Q: How does a binder grip a surface where acidic side chains surround a small nonpolar patch and an exposed stretch of backbone? That is the problem at this site on a type II toxin-antitoxin system RelE/ParE family toxin from an unclassified Brevundimonas.

The target is: MEIASIRHKALRQFAETGRSKGLPAALVGRLTNILAYIDAIATEDELLFPPNFGAHRLTGDRAGVWSLVLTRNWRLTFRVTPDLEIEDMDLEDYH

The starting nanobody is: DVQLQASGGGSVQAGGSLRLSCVASQNILTFFVMGWYRQVPGSQRERVALISRSRIKYAGSVEGRFTISRDNAKNSIYLQMNNLKPEDSAVYYCRAGSDGTYWGQGTQVTVSS

Here is the predicted structure of the unmutated complex.
């Protein structure tokens, strides 16, 4: 699936260039693996296949937002459009 | 705040060529990705071509016939469309992605047999 937009500035730079400045060092390896997986899949339901991603949809006022576990305290969040593209990708700190 | 203006559509016979242009209101190096999409009424929008700093990607149906390019000095991307077919008839849109997604107005391409 193609990534159409990334809200987080340092993550956007990382996805574009591979440079990890401004990202927590503990996230870089896992972000690399998740971004490579997202690039390789074709359907939204494939987000659920890796059990260690902890992928699920949020509910309530954030309904339709996907959340993937990076660490205990960090999440990768995004929307999937009807065109099967990823929008508004962001890093969220859950401390 | 981001404005994209697409142009260069028109009518052409099958086997013909058209060149689409998309001019951005800002430096296109600030975009993570840009591309061309097309839509036929009643269908979902189809991704045609993408360009980023690191790669160019095409839909299989247009590969070898269409070429995406950019001119940073003119803040523009282009779609050169060769050997056009009736199934290429659609409204073509340019898109830019950064912190959000931005769409241009469509330009109609009509290919008659």

A: All structures and binding effects here are computed predictions, not experimental measurements. Numbering is sequential along each chain, not by antibody convention, and mutations are always in the binder.

At the start, binder R53, R55 and K57 in CDR2 form salt bridges among target E2, E16 and D39, while binder R47 and R95 pair with target E85. F32 in CDR1 lies against target I3, I6, R12 and E16, and S98 in CDR3 makes a backbone hydrogen bond with target I6.

Q: What do S54→K and T101→L do together?

A: They are predicted to boost binding, and this design becomes the baseline. In CDR2, S54 has no lasting contact, whereas K54 forms a salt bridge with target D39. In CDR3, L101 trades threonine's hydrogen bonds to target S5 and E87 for nonpolar contact with target A4. Either mutation could supply the gain.

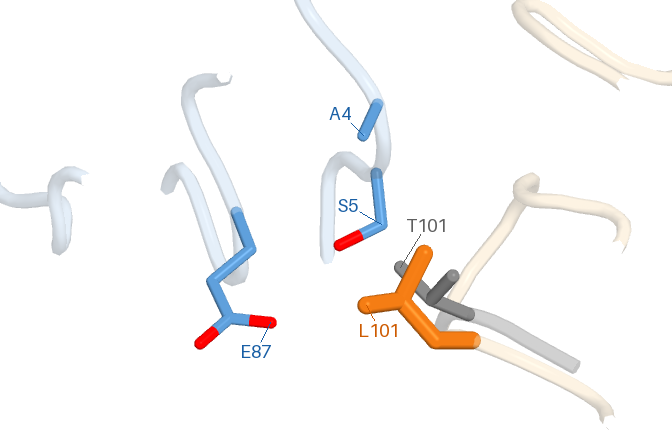
T101→L beside target A4, S5 and E87, with the old side chain gray, the new one orange and target residues blue. The close-ups each come from a single predicted structure, whose polar contacts are dashed; the text follows the consensus of the predictions, so the two can differ.

Q: What about R55→L with K57→S in CDR2?

A: Predicted binding is much weaker, with no reliable pose. R55 bridges target E2 and D39, while K57 only grazes E2 in the baseline. Removing positive charge beside these acids is the likely cost.

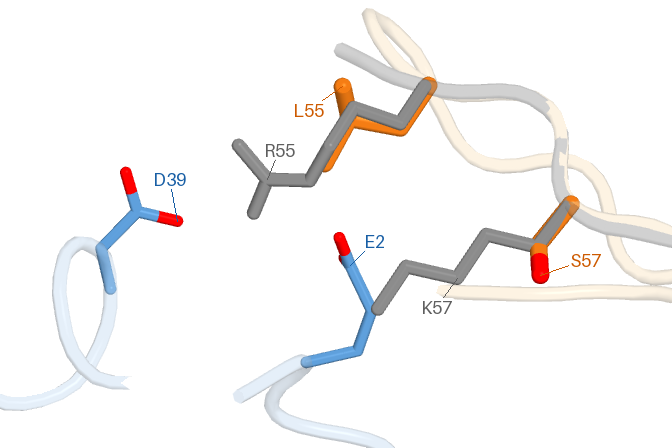
R55→L and K57→S overlaid on the baseline pose near target E2 and D39.

Q: And R53→P with R55→F?

A: The pair is predicted to diminish binding sharply, leaving the binder's placement uncertain. Proline cannot reproduce R53's hydrogen bond to the backbone of target E16, and phenylalanine cannot replace R55's salt bridges. Proline may also distort CDR2.

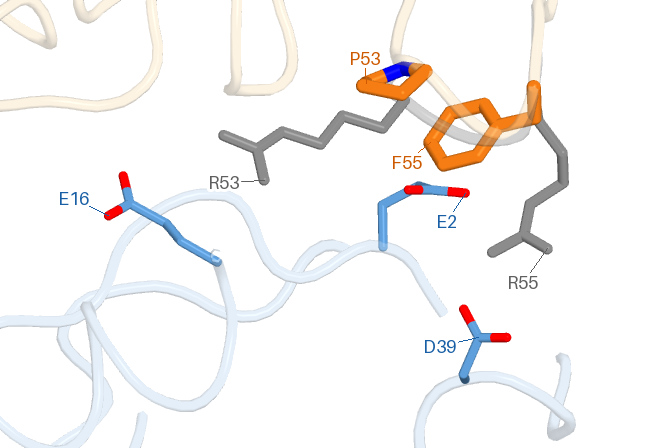
R53→P and R55→F overlaid on the baseline pose near target E2, E16 and D39.

Q: How does K54→H with D99→L fare?

A: It is expected to reduce affinity greatly, and no dependable complex emerges. Histidine, mostly neutral, is probably a poorer partner than lysine for target D39. D99 in CDR3 rests against target R12, so losing its charge could matter too.

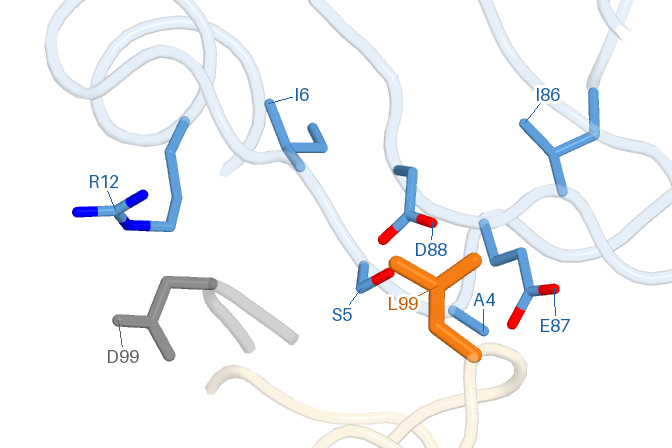
D99→L overlaid on the baseline pose, with target residues including I6, R12 and E87.

Q: What happens with V33→M in CDR1?

A: It is predicted to weaken binding. Both side chains touch target A4, so the contacts do not explain the loss, though the longer, more flexible methionine may fit less neatly.

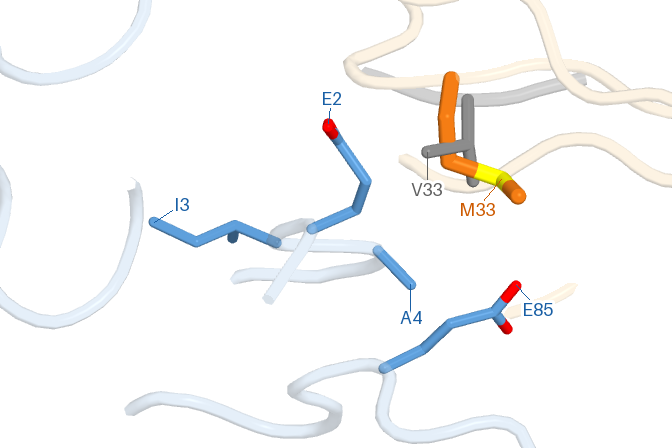
V33→M beside target E2, I3, A4 and E85.

Q: What of F32→W with K57→R?

A: The predicted effect is strongly negative. W32 hydrogen-bonds to the backbone of target I3 but gives up phenylalanine's contacts with target A4, I6 and R12. R57 gains a salt bridge to target E2, while binder K54 loses its bridge to target D39. The new polar bonds apparently fail to repay those losses.

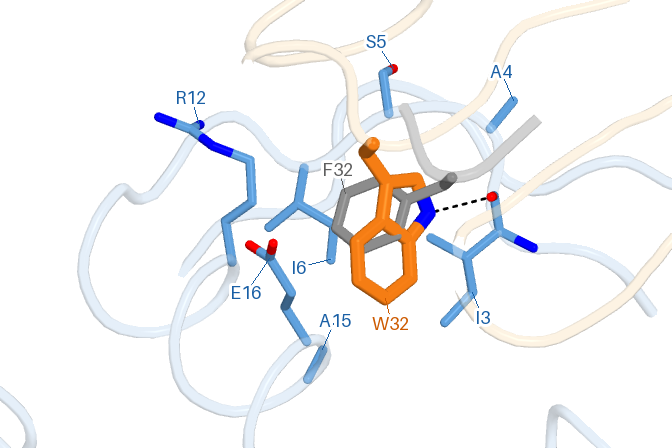
F32→W among target residues including I3, A4, I6 and R12.

Q: And V33→F with R55→N?

A: Predicted binding is about unchanged, and the baseline stays. The binder docks differently, however: F33 leaves target A4 for target A36, Y37 and A40, and N55 hydrogen-bonds to the backbone of target A40 instead of bridging the acids. The tie therefore says little about tolerance at the original site.

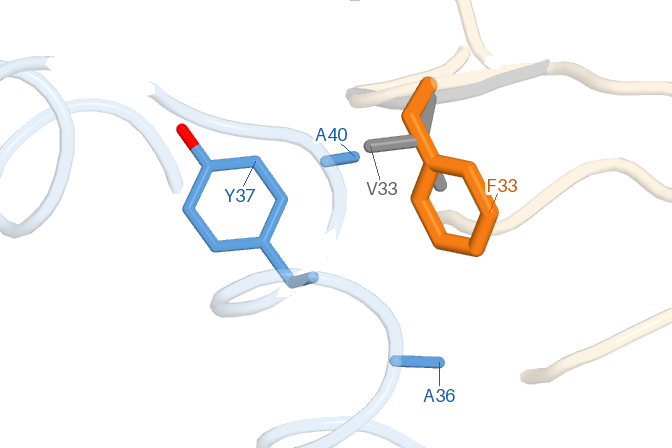
V33→F near target A36, Y37 and A40, with the baseline binder overlaid on the new pose.

Q: What does G97→D do in CDR3?

A: It is predicted to weaken binding greatly, with no trustworthy pose. G97 just brushes target A4 and adjoins the backbone bond made by binder S98. Aspartate may crowd that spot, restrict the loop or repel nearby target acids.

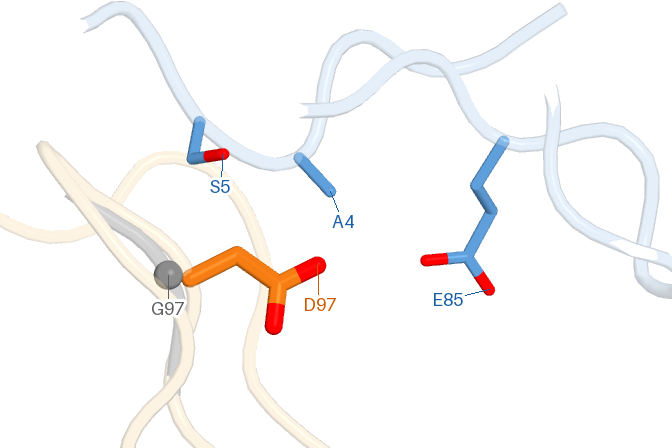
G97→D overlaid on the baseline pose near target A4, S5 and E85.

Q: How about F32→Y alone?

A: Predicted binding is far weaker. The ring still meets target I6, A15 and E16 and picks up I3, but loses A4 and R12. Only a hydroxyl is added, suggesting that this niche accepts extra length or polarity poorly.

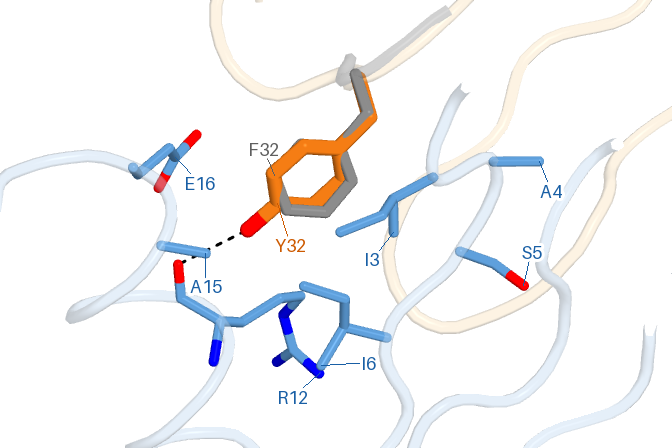
F32→Y among target residues including A4, I6, R12 and E16.

Q: What follows from R53→D with D99→P?

A: This design is expected to reduce affinity severely, and its docking is unresolved. Aspartate would put negative charge where R53 meets target E16. Proline replaces the residue touching target R12 and could bend CDR3. Either might be responsible.

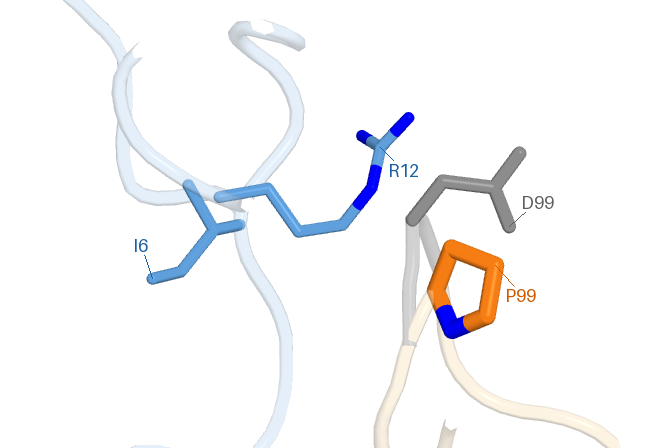
D99→P overlaid on the baseline pose near target I6 and R12.

Q: What if F32→Y comes with S98→N?

A: The predicted effect is strongly negative. N98 keeps the main-chain bond to target I6. Y32 hydrogen-bonds to the backbone of target R12 but loses target A4 and A15. Tyrosine is already costly alone, so asparagine's own effect is unclear.

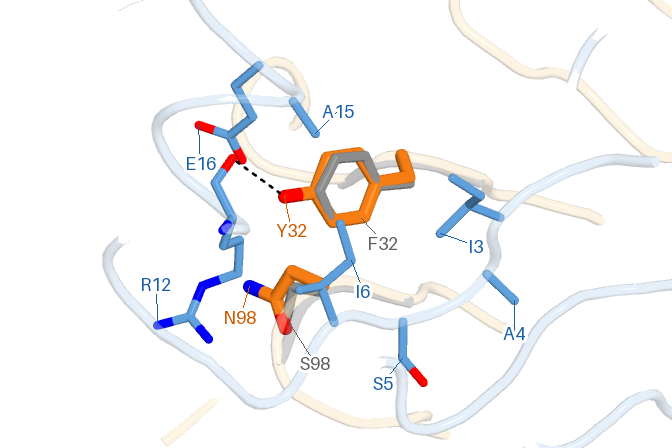
F32→Y and S98→N with target residues including A4, I6, R12 and A15.

Q: And F32→I with S52→D?

A: Together they are predicted to diminish binding greatly. S52 in CDR2 hydrogen-bonds to target E2, whereas D52 sets a like charge beside it. I32 keeps target I6 but loses target A4, and binder K54's salt bridge disappears. Repulsion is a plausible cause, though isoleucine's shape may contribute.

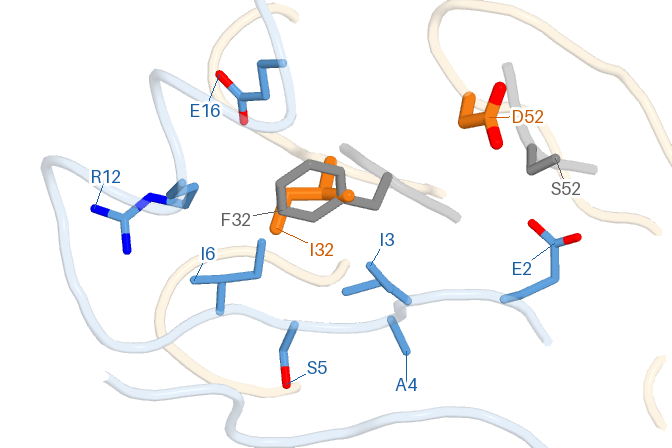
F32→I and S52→D with target residues including E2, A4 and I6.

Q: What about S52→K with D99→E?

A: Predicted binding is much weaker, without a convincing pose. Lysine's charge suits target E2, but it may be too long for the space where serine bonds. Glutamate also lengthens the side chain beside target R12, so the cause remains open.

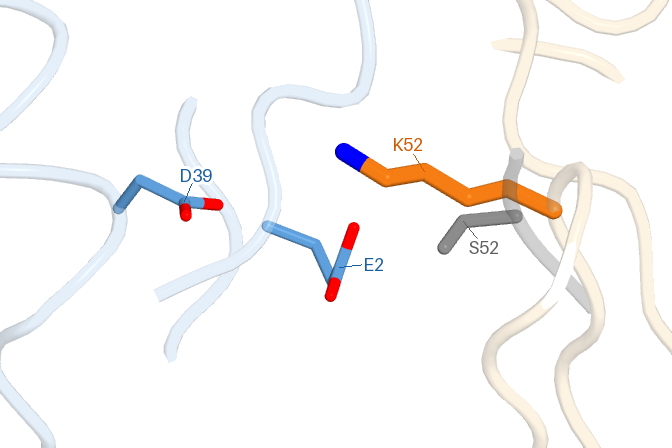
S52→K overlaid on the baseline pose near target E2 and D39.

Q: How does F32→L fare?

A: It is predicted to strengthen binding and joins the baseline. Leucine keeps target A4, I6 and E16, adds S5, and lets go of R12 and A15. Binder D99 also loses touch with target R12. A smaller nonpolar side chain may sit more snugly against the target loop.

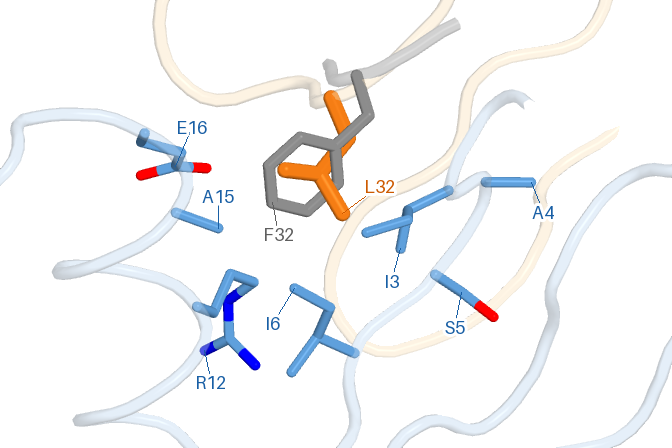
F32→L among target residues including A4, S5, I6 and E16.

Q: What does L29→S do in CDR1?

A: The predicted effect is neutral, and the mutation is not kept. Neither residue makes a persistent contact with the target, which probably explains the indifference.

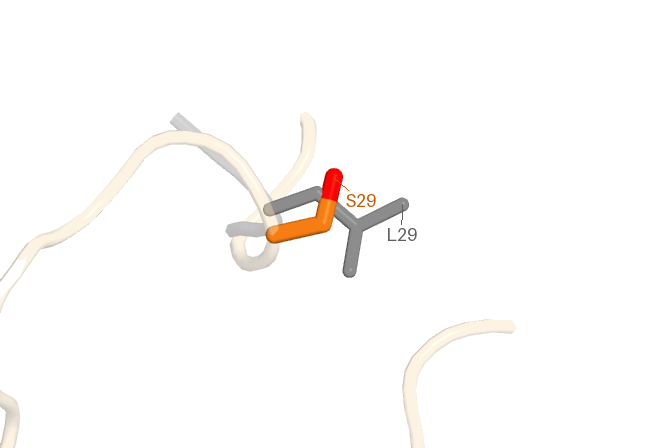
L29→S, with no target residue near enough to draw.

Q: And T30→S with R95→Y?

A: They are expected to reduce affinity sharply, and the binder finds no clear placement. T30 in CDR1 only skims target E16, while R95 in CDR3 forms a salt bridge with target E85. Losing that bridge is the likelier cause, though neither mutation is tested alone.

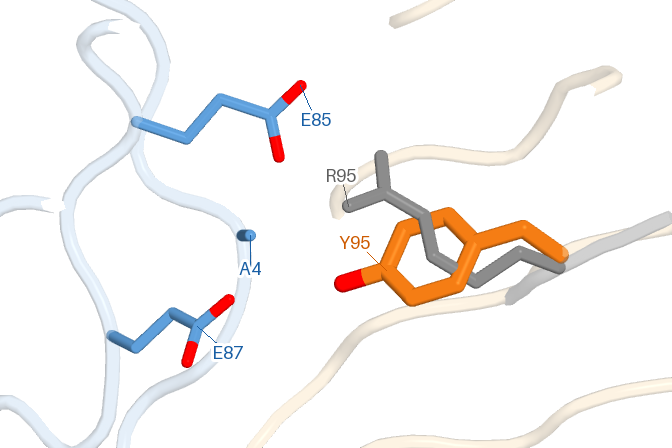
R95→Y overlaid on the baseline pose near target A4, E85 and E87.

Q: What about L32→H with V33→W?

A: Predicted binding is far weaker, and the pose changes. Both residues leave the patch around target A4: H32 meets target Y37, P50, N52 and F53, and W33 meets target N33, A36 and Y37. A polar ring beside a bulky one probably fits the original patch poorly.

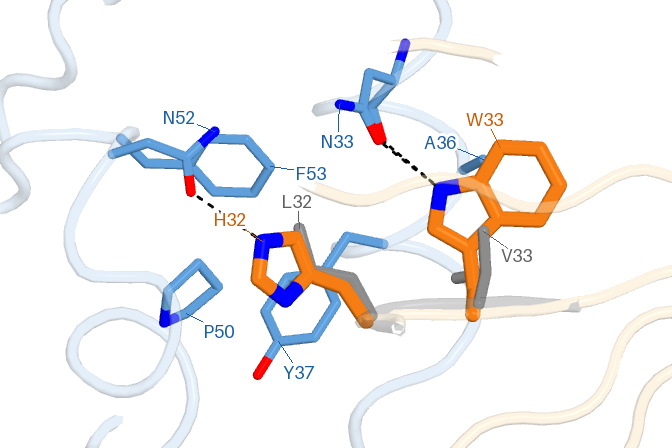
L32→H and V33→W near target N33, Y37, N52 and F53, with the baseline binder overlaid on the new pose.

Q: Which design is best overall?

A: The one carrying F32→L, S54→K and T101→L. Its predicted binding is far stronger than the starting nanobody's, and its interface is modelled with confidence.

Its sequence is: DVQLQASGGGSVQAGGSLRLSCVASQNILTFLVMGWYRQVPGSQRERVALISRKRIKYAGSVEGRFTISRDNAKNSIYLQMNNLKPEDSAVYYCRAGSDGLYWGQGTQVTVSS

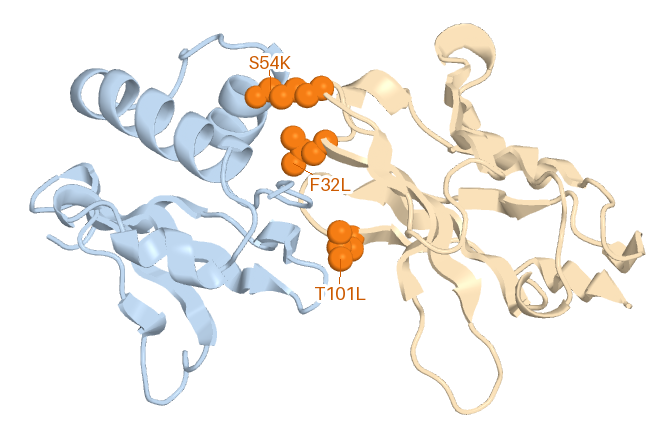
The final complex, with the target pale blue, the binder pale orange and side chains that differ from the start as orange spheres.

Q: So what does this target want from a binder?

A: The predictions favor modestly sized nonpolar side chains around target A4, supplied by binder L32, V33 and L101, alongside the backbone bond from binder S98 to target I6. Around that center they favor positive charge: binder K54 and R55 for target D39, R55 also for target E2, and binder R47 and R95 for target E85. Binder S52 and Y37 add hydrogen bonds to target E2 and E85, respectively.

Single mutations argue against tyrosine at binder position 32, methionine at 33 and aspartate in place of G97. Paired mutations suggest, less firmly, avoiding bulky rings at 32 and 33, acids in CDR2, prolines in the contacting loops and any loss of the salt-bridging residues at 54, 55 and 95.